The target is a copper-binding protein from Sphingomonadales.

Target sequence: MNARTIEIDMKNFAFVPATITLQRGAPYRLRFVNTAGGGHNFVAKAFFEQATIDPASRSTINKGEVDLGGGESGDVRLVVNRIGTYDVHCSHFMHSIFGMKGKIVVR

Starting binder sequence: NKKIKKLIKNLKKDLKDLDEELGEPGYKQRYLYLFTLKRGGDEAEIEEDLYVPAKYTAIMEKELNKKYPGSKIKVKLIKIN

Co-folded model of the target and the binder:
């Protein structure tokens, strides 16, 4: 196993951690877990676009979003290709207004 | 007529999703809101009793119009319950 696992909790109005730091060129397994009772999504279109996504992980992402019902989880294996800061948010109505947003920093 | 009915359905779904999420961390105060909806020459009004605090009235209106750009949506606080 040569991929580092980063766990991303989707909680009530929050991503935990809110800031994720990744190294360009390294392989990662992003584990999304929705621990809230309601549905959430992780909208990261620019981030996923620049990444090389493992084909087995492509069904977990739909149009740059990871969408999970309450209590659900999903894995995305990828390699990050571009240095930068990528904004992420939940697009459920007003969830980002109440704080459900974050960043991915690629170094 | 079909477009305004779909708007009402989608709006109610959005509001229910938000309200259930707010109820989870223990928001207790409820606010009665009037939503005036215009789409394709049709009008409708709906009332919703929500945990959304009154200070978000203008923000909620803005976000609804952003989400439904073919519609005109007005949000008014009626009373605090």
């Amino acid at each position: 196993m040569n991929a580092r696992t980063i766990e991303i909790d989707m909680k009530n109005f929050a991503f935990v951690p809110a800031t994720i730091t990744l190294q360009r060129g390294a392989p990662y397994r992003l584990r999304f877990v929705n621990t809230a009772g309601g549905g959430h999504n992780f909208v990261a279109k620019a981030f996923f676009e620049q990444a090389t996504i493992d084909p087995a992980s492509r069904s977990t992402i739909n149009k740059g979003e990871v969408d999970l019902g309450g209590g659900e989880s999903g894995d995305v294996r990828l390699v990050v290709n571009r240095i930068g800061t990528y904004d992420v948010h939940c697009s459920h109505f007003m969830h980002s207004i109440f704080g459900m947003k974050g960043k991915i920093v690629v170094r | 007529n079909k477009k305004i009915k779909k708007l009402i359905k989608n709006l109610k779904k959005d509001l229910k999703d938000l309200d259930e999420e707010l109820g989870e961390p223990g928001y207790k105060q409820r606010y009665l809101y009037l939503f005036t909806l215009k789409r394709g020459g049709d009008e409708a009004e709906i009332e919703e009793d929500l945990y959304v605090p009154a200070k978000y009235t203008a923000i909620m209106e803005k976000e609804l119009n952003k989400k439904y750009p073919g519609s005109k949506i007005k949000v008014k606080l009626i009373k605090i319950n």

All structures and effects on binding described here are computed, and none has been tested experimentally.

The first mutant changes binder Glu21 to Tyr and Ile59 to Lys. Glu21, in helix 1, hydrogen-bonds to target Asn12 and His40 and lies against Phe13 and His95; Ile59, in helix 2, touches target Ile97. The pair likely makes the binder neither tighter nor looser than the starting design, which remains the current lead. Tyr21 trades the glutamate's side-chain hydrogen bonds for one to the target Gly39 backbone, and Lys59 still reaches Ile97. Binder Asp17 loses its hydrogen bonds, so gains and losses may cancel.

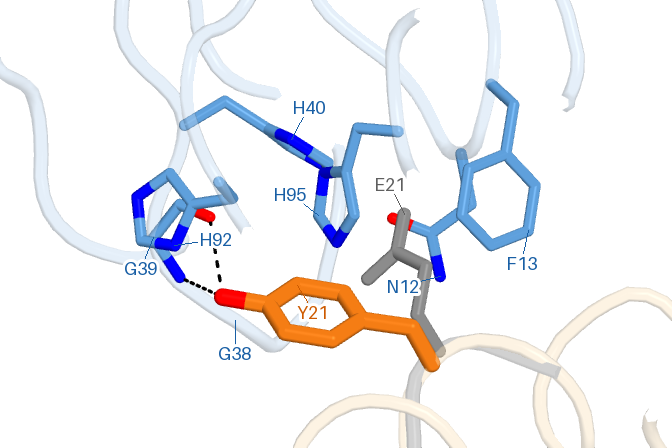
Glu21 to Tyr, with the old side chain gray, the new one orange, and target residues, including Asn12, Gly39 and His40, blue. The close-ups each come from a single predicted structure, whose polar contacts are dashed; the discussion ignores those that don't recur across predictions.

Binder Leu22, which sits against target Phe13 and Phe98, is changed to Tyr. The predicted interaction loses much of its strength against the current lead. Tyr22 meets both rings, but binder Tyr56 and Ile59 lose contact with target Met94 and Ile97, respectively, suggesting that the larger side chain displaces helix 2.

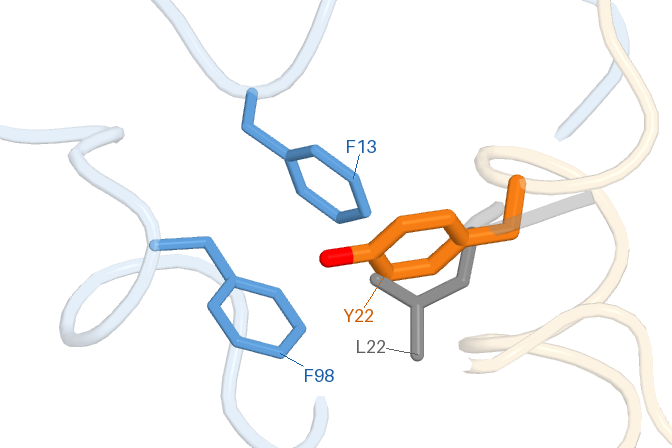
Leu22 to Tyr beside target Phe13 and Phe98.

Leu22 to Tyr is next combined with Asp17 to Leu, replacing a binder residue that hydrogen-bonds to target His92 and His95. Affinity probably sinks far below that of the current lead. The complex cannot be modeled reliably, and since Tyr22 is damaging alone, the effect of Leu17 is unresolved.

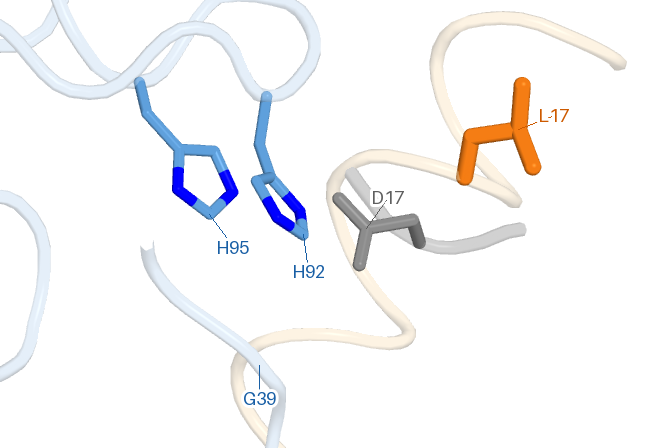
Asp17 to Leu with target Gly39, His92 and His95.

Another mutant changes binder Leu18 to Val and Met60 to Leu. Both original residues touch target Phe93 and Met94, and Leu18 also reaches Phe13 and Phe98. The complex is predicted to form much less readily than with the current lead. Val18 loses Phe13 and Leu60 loses Met94, so shorter reach at either position may be responsible.

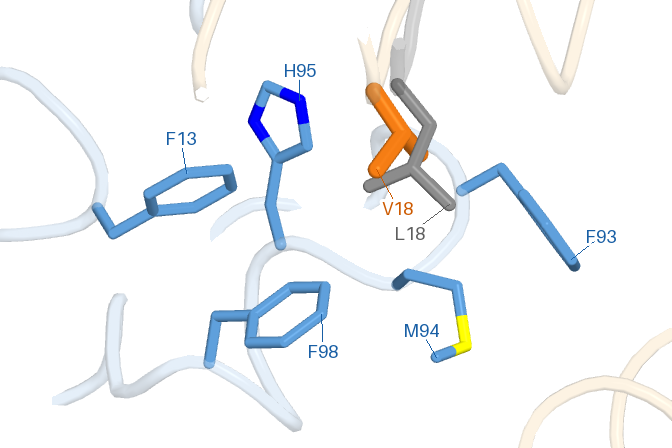
Leu18 to Val among target Phe13, Phe93, Met94 and Phe98.

Binder Leu22, next to target Phe13 and Phe98, is now changed to Trp. In the model, this looks like a far worse binder than the current lead. Trp22 keeps both partners, but neighboring contacts shift and binder Tyr56 again leaves target Met94. As with tyrosine, the ring probably fits this space poorly.

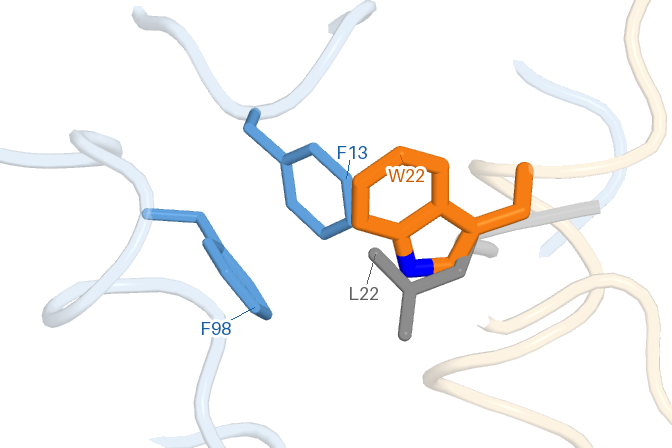
Leu22 to Trp beside target Phe13 and Phe98.

Binder Asp14 to Leu is paired with Glu24 to Ser. Asp14 rests on target Phe93, while Glu24 hydrogen-bonds to target Asn12 and the Gly37 backbone. Predicted affinity comes out about even with the current lead, which is retained. Leu14 keeps Phe93, Ser24 only grazes Asn12, and binder Asp17 loses its histidine bonds. These polar contacts may contribute little, or the more hydrophobic Leu14 may compensate.

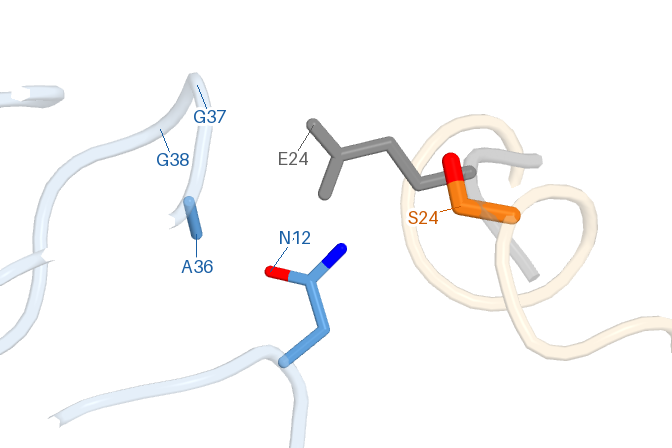
Glu24 to Ser near target Asn12, Ala36 and Gly37.

Binder Met60, in contact with target Phe93 and Met94, is changed to Arg. This likely makes a much looser binder than the current lead. Arg60 retains only Met94, and binder Asp17 loses its hydrogen bonds. A charged group is probably costly to bury against this nonpolar patch.

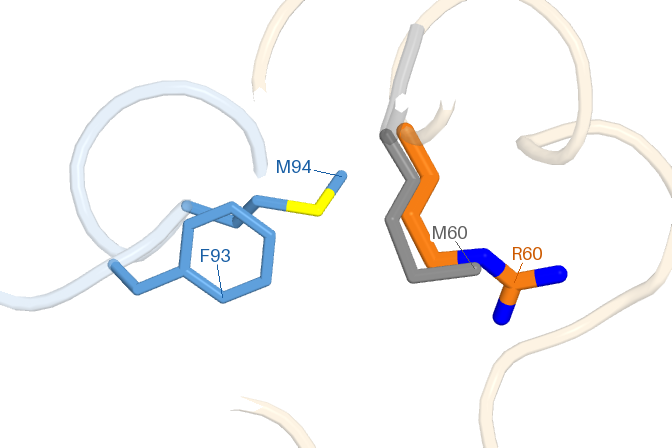
Met60 to Arg beside target Phe93 and Met94.

The next mutant changes binder Leu22 to Ile and Tyr56 to Phe. Leu22 touches target Phe13 and Phe98, and Tyr56 spans target Met94, Ile97 and Phe98. The modeled interaction loses considerable strength against the current lead. Ile22 keeps its partners, whereas Phe56 retains only Phe98. Either the missing hydroxyl or the altered branching at position 22 could explain the loss.

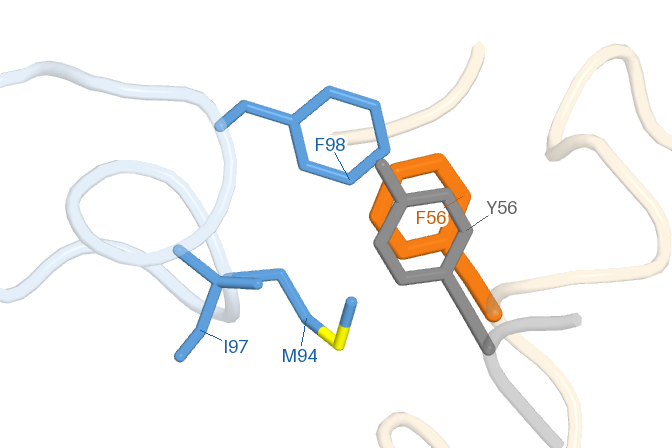
Tyr56 to Phe with target Met94, Ile97 and Phe98.

Binder Pro25 to Ala and Leu64 to Ala replace residues that touch target Asn12 and Phe93, respectively. Affinity probably rises above that of the current lead, and this mutant takes its place. Ala25 meets target Phe13, Ala64 keeps Phe93, and binder loop residues Tyr27 and Pro53 now reach target Phe98. Removing proline may let helix 1 settle differently, although neither substitution is tested alone.

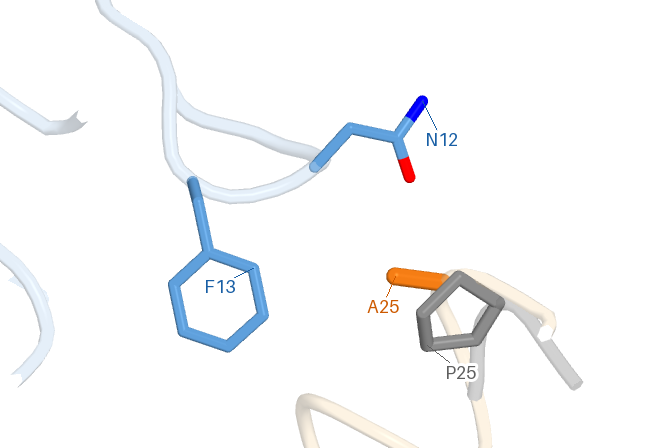
Pro25 to Ala near target Asn12 and Phe13.

On this background, binder Tyr56 is changed to Trp and Met60 to Tyr. Tyr56 lies against target Ile97 and Phe98, and Met60 against Phe93 and Met94. The complex is expected to form far less readily than with the current lead. Trp56 keeps its partners, but Tyr60 loses Met94, and binder Tyr27, Pro53 and Ile59 lose their target contacts. The added bulk may hold the surfaces apart.

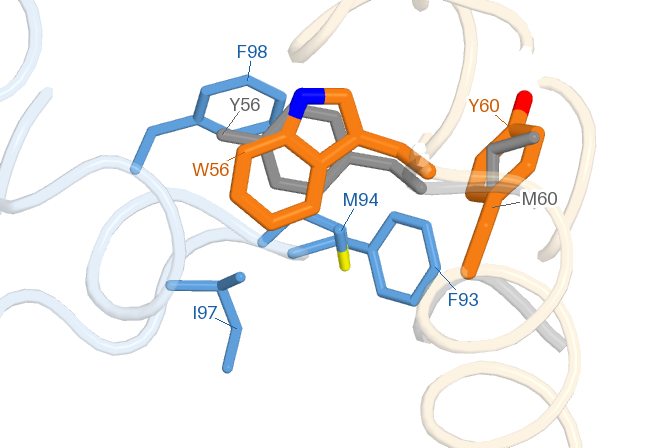
Tyr56 to Trp and Met60 to Tyr facing target Phe93, Met94, Ile97 and Phe98.

Binder Glu21 to Pro is combined with Lys38 to Arg. Glu21 now hydrogen-bonds to target His40 and touches Phe13 and His95; Lys38, on a strand, has no stable target contact. The modeled mutant looks like a much worse binder than the current lead. Neither new residue engages the target steadily, and binder Leu18 and Ala25 lose Phe13. Proline, lacking a backbone amide hydrogen, plausibly distorts helix 1.

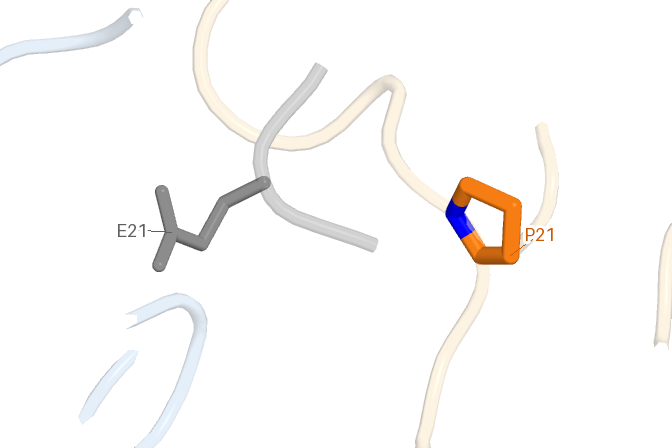
Glu21 to Pro, with the previous binder superimposed on the new pose and no target residue near enough to draw.

Binder Glu21, with the same contacts to target Phe13, His40 and His95, is instead changed to Ala. Its predicted affinity comes out ahead, and this mutant becomes the current lead. Ala21 touches Phe13 and forms a backbone hydrogen bond to target Asn12, while the histidine contacts disappear. Alanine may help by favoring the helix and avoiding partial burial of a charge.

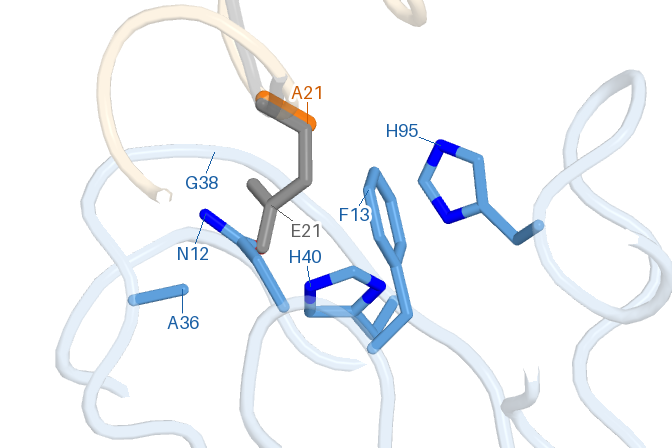
Glu21 to Ala near target Asn12, Phe13, His40 and His95.

Binder Tyr27, which leans on target Phe98 from a loop, is changed to Phe. This likely leaves binding neither tighter nor looser, and the current lead stands. Phe27 preserves the contact, suggesting that the hydroxyl is dispensable.

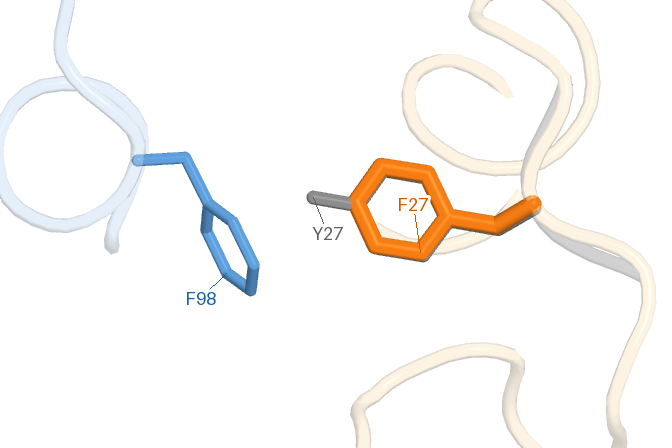
Tyr27 to Phe beside target Phe98.

Another mutant changes binder Ala21 to Ile and Ile59 to Trp. Ala21 contacts target Asn12 and Phe13, and Ile59 touches target Ile97. The computed interaction is far weaker than that of the current lead. Ile21 adds contacts with target Gly38 and His40 but lacks the backbone bond to Asn12, and binder Asp17 loses its hydrogen bonds. Trp59 stays on Ile97. Size at position 21 alone seems an insufficient explanation, since Tyr was tolerated earlier; isoleucine's branching or tryptophan's bulk may be responsible.

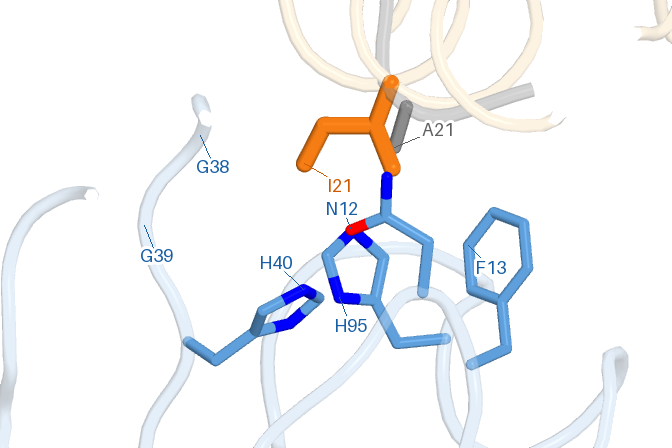
Ala21 to Ile among target Asn12, Phe13, Gly38 and His40.

Binder Ala64, adjacent to target Phe93, is changed to Phe. Affinity probably stays level with the current lead, so alanine is kept. Phe64 also touches Phe93, while binder Leu15 loses that ring and Tyr56 regains target Met94, perhaps an even exchange.

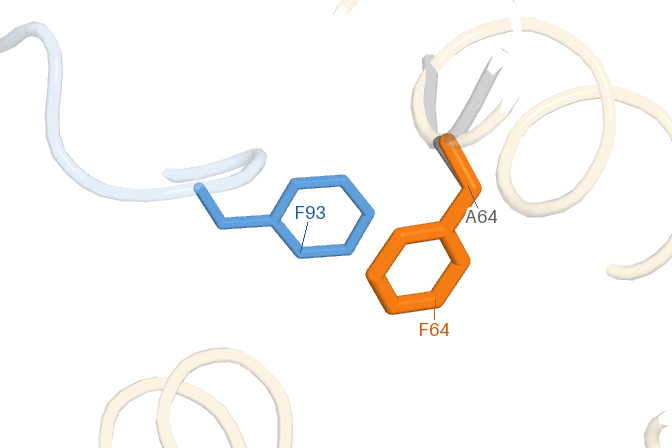
Ala64 to Phe beside target Phe93.

Binder Glu24 to Ile is paired with Ala25 to Tyr. Glu24 hydrogen-bonds to target Asn12 and the Gly37 backbone and touches Ala36, while Ala25 now only brushes Asn12. The complex is predicted to form much less readily than with the current lead. Ile24 scarcely reaches Asn12, and Tyr25 lies against target Asn12 and Phe13. Because the Ser24 mutant tolerated losing the same hydrogen bonds, poor accommodation of Ile24 or Tyr25 is the likelier cause.

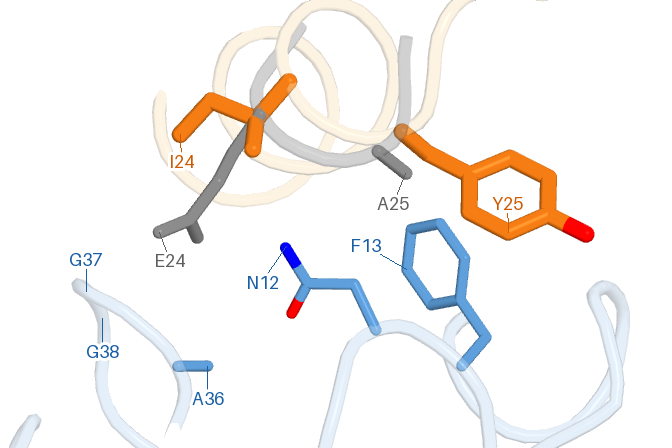
Glu24 to Ile and Ala25 to Tyr near target Asn12, Phe13, Ala36 and Gly37.

Binder Leu18, surrounded by target Phe13, Phe93, Met94 and Phe98, is changed to Ile. In the model, this looks like neither a better nor a worse binder than the current lead, which is kept. Ile18 loses only Phe93, and its equal hydrophobic volume probably suffices.

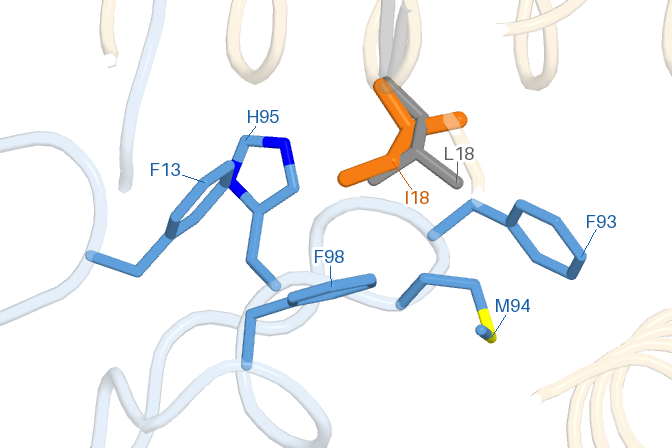
Leu18 to Ile among target Phe13, Phe93, Met94 and Phe98.

The best design overall carries Glu21 to Ala, Pro25 to Ala and Leu64 to Ala. It is predicted to bind far better than the starting design, and its interface is modeled with confidence.

Final binder sequence: NKKIKKLIKNLKKDLKDLDEALGEAGYKQRYLYLFTLKRGGDEAEIEEDLYVPAKYTAIMEKEANKKYPGSKIKVKLIKIN

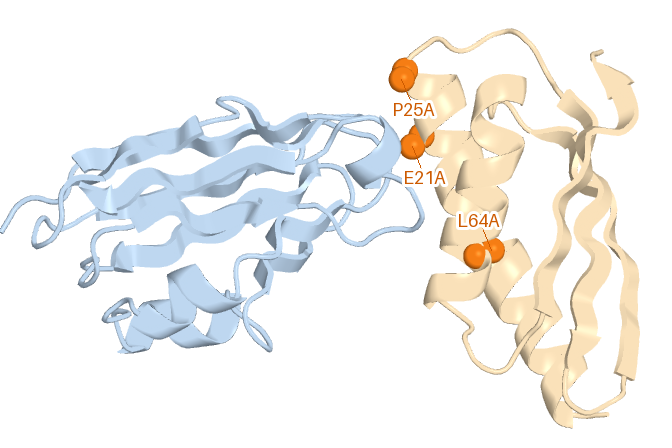
The final complex, with the target pale blue, the binder pale orange, and the substituted Ala21, Ala25 and Ala64 side chains as orange spheres.

The predictions favor a closely fitted hydrophobic surface over target Phe13, Phe93, Met94, Ile97 and Phe98. On the binder, its center is Leu or Ile at position 18, Leu22, Tyr56 and Met60, although Tyr56 is only ever replaced alongside another substitution. Ile59, Glu63, Pro53 and Tyr or Phe at position 27 surround it, and position 64 accepts Ala or Phe. Facing target Asn12 and Phe13, alanine is favored at binder position 21 and, with less direct support, at 25. Binder Asp17 and Glu24 supply hydrogen bonds that some mutants lose without a predicted penalty.

The models disfavor Tyr or Trp at binder position 22 and Arg at 60. Paired substitutions also caution against Val at 18, Pro or Ile at 21, Ile at 22 or 24, Phe at 56, Leu at 60, and larger aromatic side chains at 25, 56, 59 and 60.